User: The target is the nucleotidyl transferase AbiEii/AbiGii toxin family protein from a Deltaproteobacteria bacterium.

Target sequence: MAELASFTEQRRLSVTGIVATKLHAILDRGTRRDFFDLYVTMQIQALGIAECLAAMRDVYGPELNEPLLLRALTYFEDAEREATLPGEGANDWTTVKDFFLTRVGQLLVPPTKVLAIQAREVDVRPRHEGA

Starting minibinder: PSNKEIAEAIYKAYKEAYKLALKFVELRDELKKEGASDDDIDDIDDIIFILLLIIILLGDLYDYYAN

Backbone model:
């Protein structure tokens, strides 16, 4: 048990450090590679934005300016000034950009609120289960 | 080879490592759906994690040669 928990926990701690480092780099400089690195990490580790913010809190403490972090994740001007990376596919950057725009947008407009608006426009459905 | 040529080869390796990691994610999901043991899933997660470390290292190595 201790050995298995230690391996799993060591992976979690290492991923936490990687995410926090990449997100900090995006806040500091926002290079094209910084966005690709965070994107790749999130994809293969099945992470959402909430987990990335949690990683930042774990590494840097609870006083983080999370609205600033979210804005940095959708600020692409510096990355777009750079030449495309060698071997970058025609749609790779657009895929990364759309990913961050969508995932940050979902945090700003919660899915429950969006679903409630859509339901009112299309149909009146039964009251939720409640309690 | 020039520094730029080395950087290009490194980034190609970065992309290949990412594609391989995604294949292991697919394998993990398939095995989990088929009822694979926690130990087997943990072994796959170790492989994916090692590939992540390789990807990060390749990115840093790219920066060294590209700049």
């Amino acid at each position: 048990m201790a050995e298995l928990a230690s391996f799993t926990e060591q992976r979690r701690l290492s991923v936490t450090g990687i995410v926090a480092t990449k997100l900090h780099a995006i806040l500091d400089r926002g290079t094209r590679r910084d966005f690709f690195d965070l994107y790749v990490t999130m994809q293969i580790q099945a992470l959402g934005i909430a987990e990335c913010l949690a990683a930042m809190r774990d590494v840097y403490g609870p006083e983080l300016n999370e609205p600033l972090l979210l804005r940095a994740l959708t600020y692409f001007e510096d990355a777009e000034r750079e030449a495309t990376l060698p071997g970058e596919g025609a749609n790779d950057w657009t895929t990364v950009k759309d990913f961050f725009l969508t995932r940050v947008g979902q945090l700003l407009v919660p899915p429950t609120k969006v679903l409630a608006i859509q339901a009112r426009e299309v149909d009146v459905r039964p009251r939720h289960e409640g309690a | 080879p020039s520094n730029k040529e080395i950087a290009e080869a490194i980034y190609k390796a970065y992309k290949e490592a990412y594609k391989l990691a995604l294949k292991f994610v697919e394998l993990r999901d398939e095995l989990k759906k088929e009822g694979a043991s926690d130990d087997d899933i943990d072994d796959i997660d170790d492989i994916i994690f090692i590939l992540l470390l390789i990807i990060i290292l390749l990115g840093d190595l790219y920066d060294y040669y590209a700049n």

All structures and binding effects discussed here are computed, not observed.

The first candidate makes binder substitutions Y11I, A21V and D45Y. Y11 rests against target L85, P86 and G87, A21 meets target I44, and D45 grazes target R11. What happens?

Advisor: Predicted affinity falls sharply, and no reliable binding pose emerges. Isoleucine and valine branch near the backbone and may suit the first helix poorly, but their effects cannot be separated from D45Y. The starting design stays.

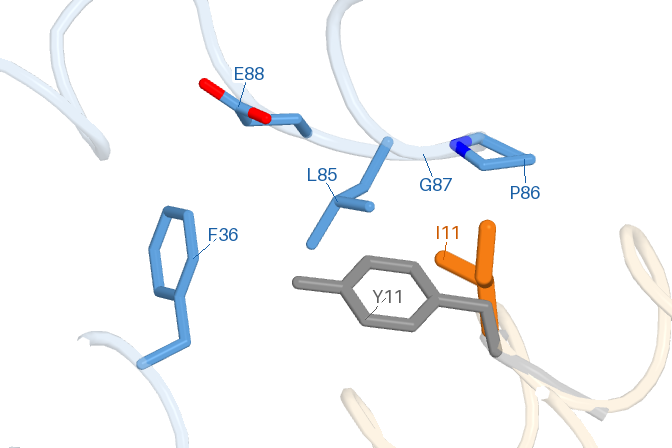
Y11I is overlaid on the earlier pose near target L85, P86 and G87, with the old side chain gray, the new one orange and target residues blue. The close-ups each come from a single predicted structure, whose polar contacts are dashed; only those that persist from model to model count as bonds in the text.

User: What about A21H with D46S? A21 touches target I44, and D46 forms a salt bridge with target R11.

Advisor: The pair is predicted to be very damaging and is dropped. The binder cannot be placed with confidence. Serine lacks the charge for the salt bridge, and histidine may crowd target I44.

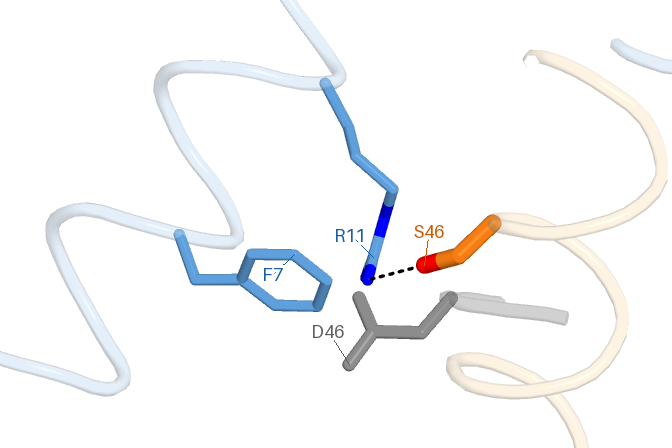
D46S is shown beside target F7 and R11.

User: And Y11R, Y18D and A21N? Y11 lies on the target's L85 to G87 loop, Y18 on target V40, Q43 and I44, and A21 on that same I44.

Advisor: These are expected to reduce affinity greatly, so the starting design remains. With no dependable pose, one can only infer that charged and polar groups suit this largely nonpolar surface poorly.

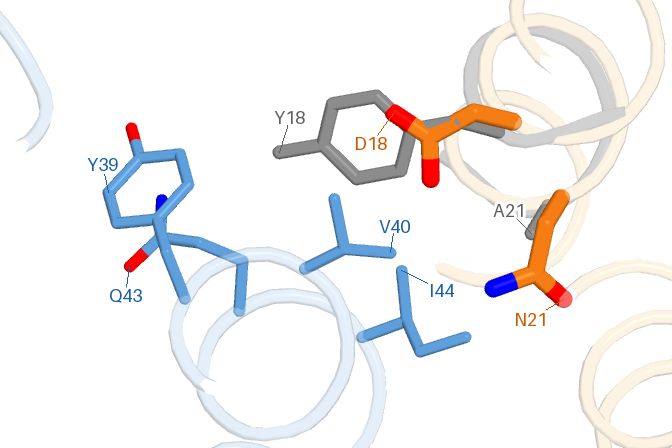
Y18D and A21N are overlaid on the earlier pose near target Y39, V40, Q43 and I44.

User: Next come L52K and D63Y. L52 sits among target I18, T41, I44 and Q45, while D63 pairs with target R33.

Advisor: Predicted affinity falls steeply, and neither is kept. The pose is uncertain, but lysine would probably bury a charge among nonpolar side chains, and tyrosine cannot preserve the salt bridge.

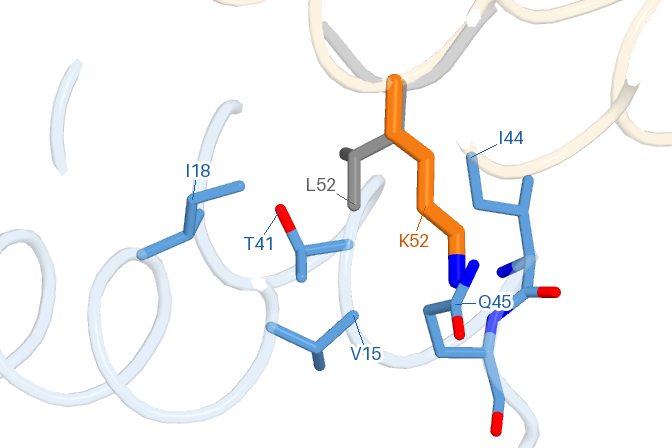
L52K is overlaid on the earlier pose among target I18, T41, I44 and Q45.

User: How do I48L and I56L fare? In the binder's second helix, I48 contacts target I44, and I56 contacts target I18 and K22.

Advisor: They are predicted to be advantageous, giving the best design so far. L48 still meets target I44, while L56 keeps target I18 and trades K22 for D37. Binder Y14 gains target R33, and binder Y18 gains packing and a backbone hydrogen bond with target F36, though some contacts with target Q43, P86 and G87 go. Leucine favors helices more than isoleucine does and may seat the binder better.

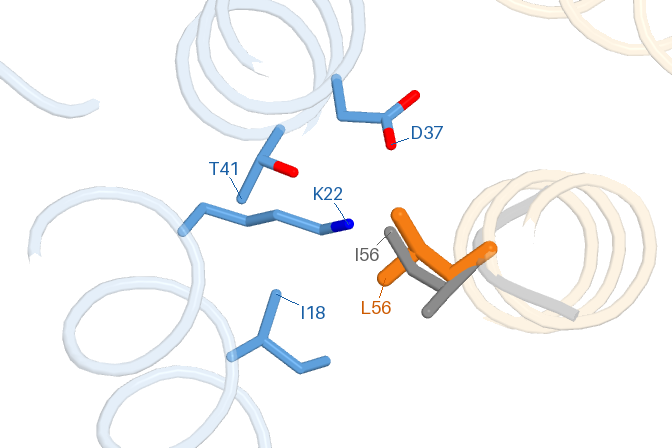
I56L is shown with target I18, K22, D37 and T41.

User: On that design, what do Y11S and A21G do? Y11 now touches target L85 and P86, and A21 touches target I44.

Advisor: Predicted affinity falls, so the pair is set aside. S11 retains only target P86, G21 hardly reaches target I44, and binder Y18 loses its hydrogen bond. Both substitutions remove packing surface, and glycine may also loosen the helix.

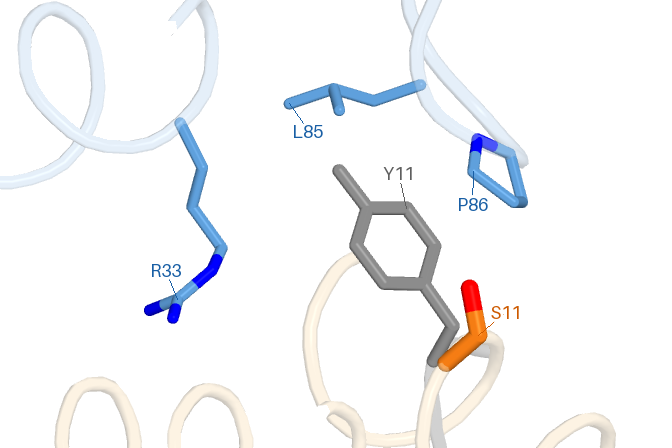
Y11S is shown near target R33, L85 and P86.

User: Suppose Y11S comes with K23R and D45E instead. Y11 has those same contacts, K23 has no lasting target contact, and D45 skims target R11.

Advisor: This combination is expected to enhance affinity and becomes the best design so far. S11 touches target P86 and hydrogen bonds to its backbone. Binder E8 and K12 also meet that proline, K12 adding a bond between backbones, while Y18 again loses its hydrogen bond. R23 and E45 gain no contacts. Serine may let the loop approach more closely, which makes A21G the likelier cost in the previous candidate, although no substitution is isolated.

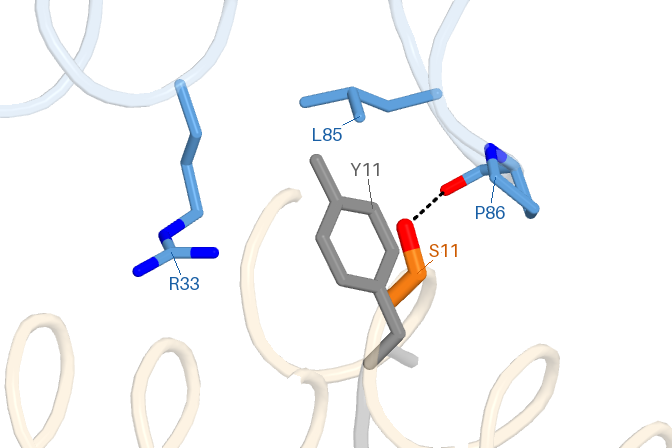
Y11S is shown with target R33, L85 and P86.

User: From there, what about K12L and Y18N? K12 engages target P86, and Y18 lies against target F36 and V40.

Advisor: They are predicted to be tolerated, with no gain to carry forward. L12 only brushes target P86 and G87, and N18 scarcely reaches target F36 and V40. The contacts do not explain why these losses cost so little.

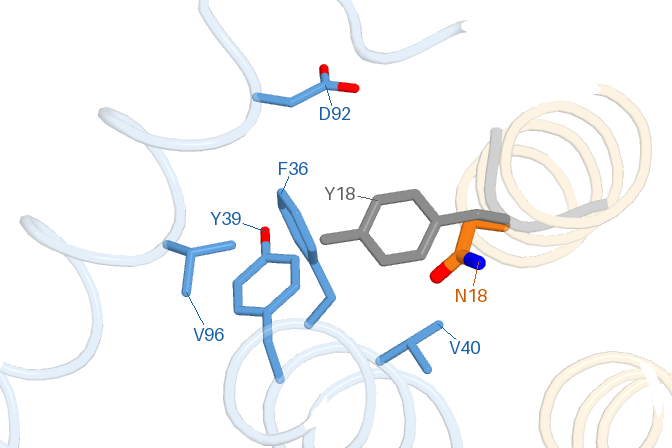
Y18N is shown near target F36, Y39 and V40.

User: Consider Y14A, R28L and L48Q. Y14 touches target R33 and hydrogen bonds to target D37, R28 bonds to the backbone of target Q43 and I44, and L48 meets target I44.

Advisor: This candidate is predicted to be severely damaging and is discarded. A14 and L28 have no stable target contact, Q48 still meets target I44, and binder E8 and K12 release target P86. Losing hydrogen bonds at two points along the first helix plausibly unsettles it.

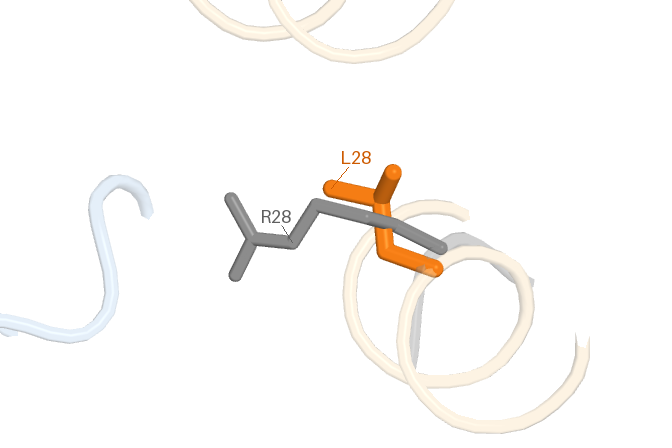
R28L is shown with the old binder overlaid on the new pose and no target residue close enough to draw.

User: What of Y18L, R28H and L48M? Y18 covers target F36 and V40, R28 bonds to the target backbone, and L48 touches target I44.

Advisor: Predicted affinity falls a long way, so none is kept. L18 retains target V40 and M48 retains target I44, but H28 is disengaged. The pose shifts, breaking the hydrogen bonds to target P86 and bringing binder D60 near the like charge of target D37. Histidine may be too short to replace arginine here.

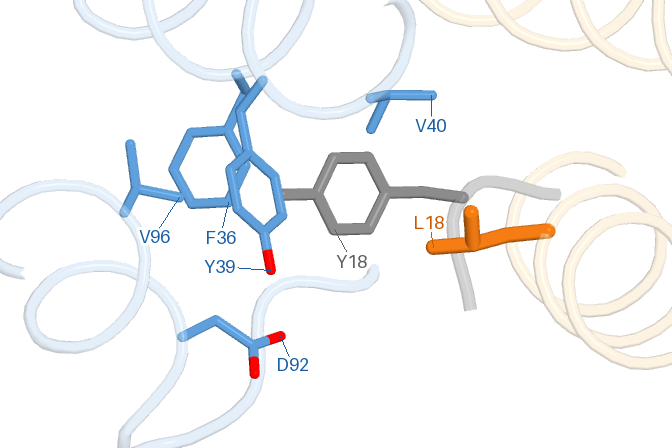
Y18L is shown near target F36, Y39 and V40.

User: How about K12L with L56V? K12 bonds to target P86, and L56 contacts target I18 and D37.

Advisor: Predicted affinity is about level, and the best design so far stands. L12 touches target P86 without the backbone bond. V56 keeps only target I18, which binder L52 now also reaches, perhaps compensating for the smaller side chain. Binder D46 loses target F7.

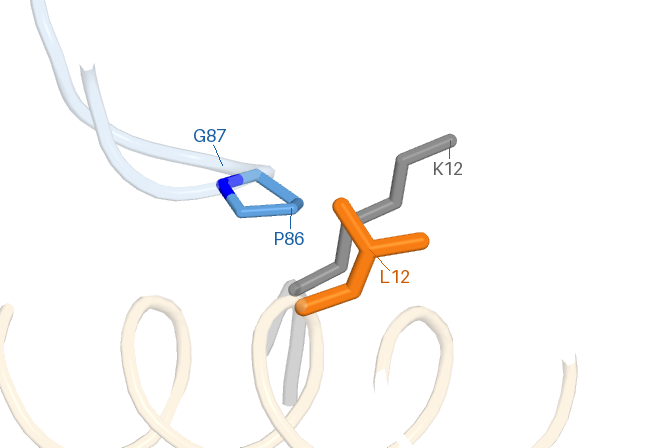
K12L is shown beside target P86 and G87.

User: Next are S11Y, V25K and R28K. S11 bonds to target P86, while V25 rests on target Q43 and I44 and R28 bonds to their backbone.

Advisor: Together they are expected to reduce affinity markedly and are dropped. In a shifted pose, Y11 meets target L85, G87 and E88 and hydrogen bonds to target D92, but binder K12 loses target P86. K25 bonds to the backbone of target Q43, whereas K28 makes no lasting contact. Every replacement of R28 so far accompanies a large loss, suggesting that arginine matters, though it never changes alone.

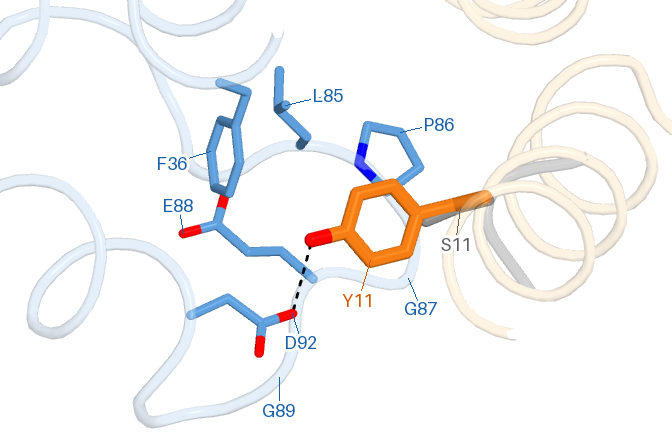
S11Y is shown near target L85 to G89 and D92, with the old binder overlaid on the new pose.

User: And L22K, D42R and D63E? L22 sits against target Y39, V40 and Q43, D42 grazes target R11, and D63 pairs with target R33.

Advisor: The set is predicted to be highly damaging and is not retained. Binder K22 leaves its patch and only skims target D92, R42 grazes target T8 and R11, and E63 keeps the salt bridge. The hydrogen bonds to target P86 disappear. Lost nonpolar packing and repulsion between the arginines are both plausible causes.

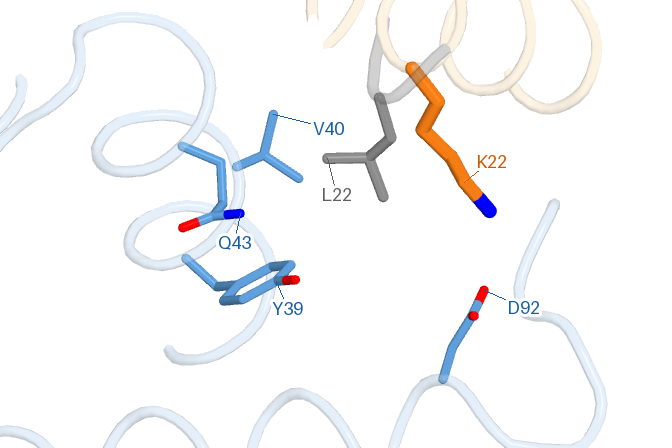
L22K is shown with target Y39, V40, Q43 and D92.

User: What if L22M is paired with L56F? L22 has those same partners, and L56 touches target I18 and D37.

Advisor: Predicted affinity falls heavily, so both leucines stay. M22 keeps target Y39 and Q43 but loses V40, and F56 adds target K22. Binder A21 loses target I44, F49 loses target V15, and K12 loses its backbone bond. The bulky ring may push neighboring contacts apart, though methionine could contribute.

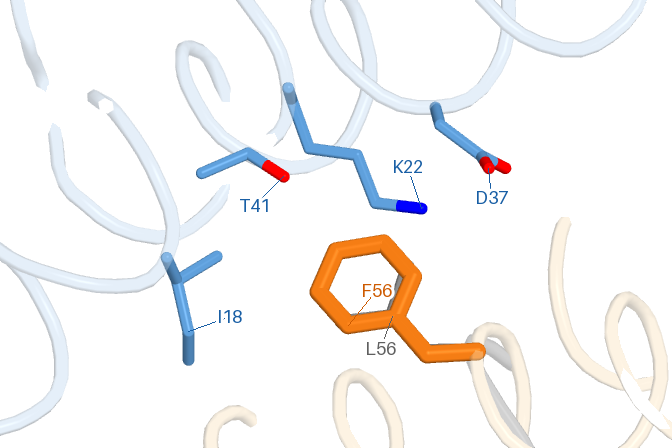
L56F is shown among target I18, K22, D37 and T41.

User: How do K12Y and L48Y compare? K12 engages target P86, and L48 rests on target I44.

Advisor: They are expected to reduce affinity and are left out. Y12 contacts target P86 and G87 without the backbone bond, and Y48 makes only glancing contact with target I44. Since candidates with K12L lose that bond at little cost, poor fit at binder position 48 seems the likelier cause.

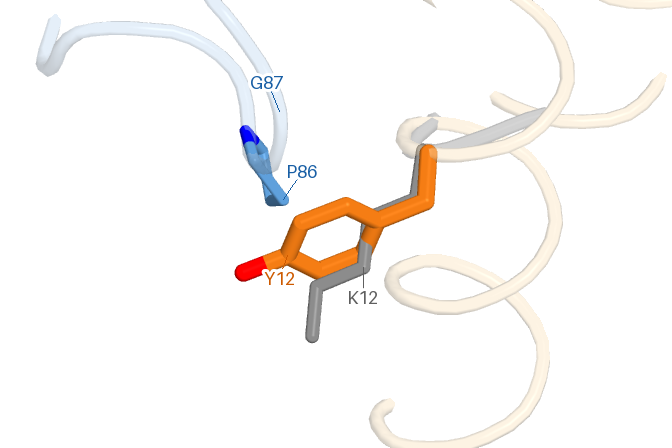
K12Y is shown beside target P86 and G87.

User: What about K15Q, L53V and D60H? K15 lies along target G87 and E88 and forms a salt bridge with target D92. L53 and D60 just brush target I18 and R33, respectively.

Advisor: These are predicted to be tolerated, leaving the best design so far unchanged. Q15 keeps the loop contacts without the salt bridge, V53 has no persistent contact, and H60 still brushes target R33. A new hydrogen bond from binder K19 to the backbone of target G87 may offset the lost charge pair.

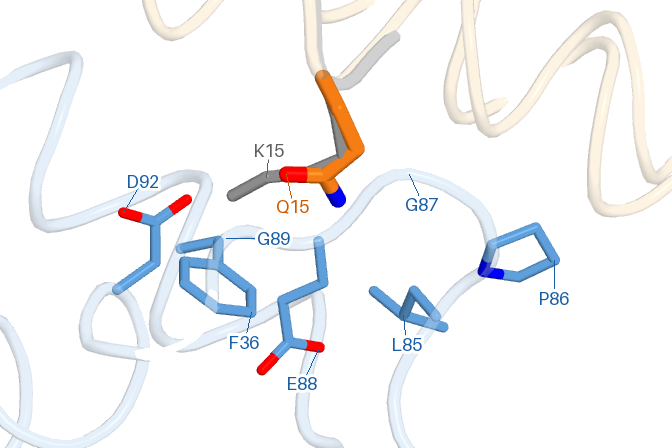
K15Q is shown near target G87, E88 and D92.

User: And F49Y with I55V? F49 lies against target R11, S14 and V15, and I55 against target V40.

Advisor: Predicted affinity hardly moves, and neither is adopted. Y49 keeps its partners, adds target F7 and hydrogen bonds to target S14, while V55 only grazes target D37 and V40. The gain and loss may cancel.

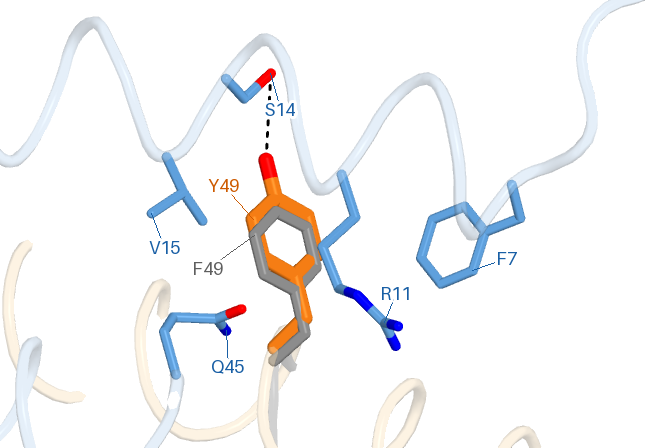
F49Y is shown with target F7, R11, S14 and V15.

User: Which design is best overall?

Advisor: It is the seventh candidate, which carries Y11S, K23R, D45E, I48L and I56L. Its predicted affinity is far above that of the starting design, and its interface is modelled with confidence.

Final sequence: PSNKEIAEAISKAYKEAYKLALRFVELRDELKKEGASDDDIDDIEDILFILLLIILLLGDLYDYYAN

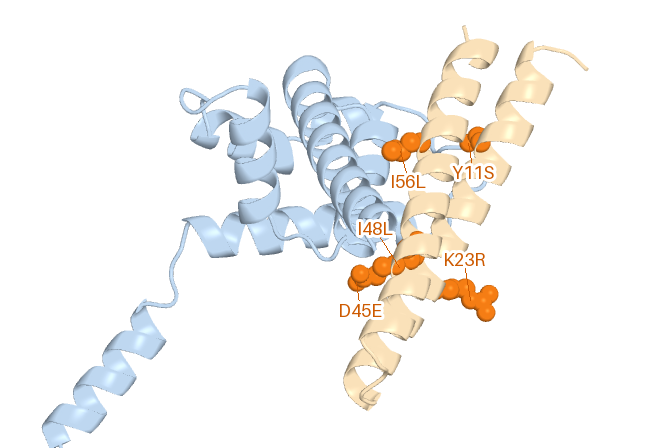
The final complex is shown with the target pale blue, the binder pale orange and side chains that differ from the start as orange spheres.

User: What does this target want from a binder?

Advisor: The predictions favor a nonpolar center over target I18 and the stretch from Y39 to I44. The binder supplies alanine at 21, valine at 25 and leucines at 22, 48, 52 and 56, with an aromatic ring at 49 against target R11, S14 and V15.

Around that center, they favor polar anchors: binder S11 at the backbone of target P86, Y14 at target D37, R28 at the backbone of target Q43 and I44, and acidic residues at 46 and 63 facing target R11 and R33. Binder positions 12, 15, 18, 53, 55 and 60 accept some variation.

The predictions argue against charges in the nonpolar center, aromatic bulk at binder 48 or 56, replacing A21 and removing the anchors. Because the substitutions always come in groups, each of these preferences remains an inference.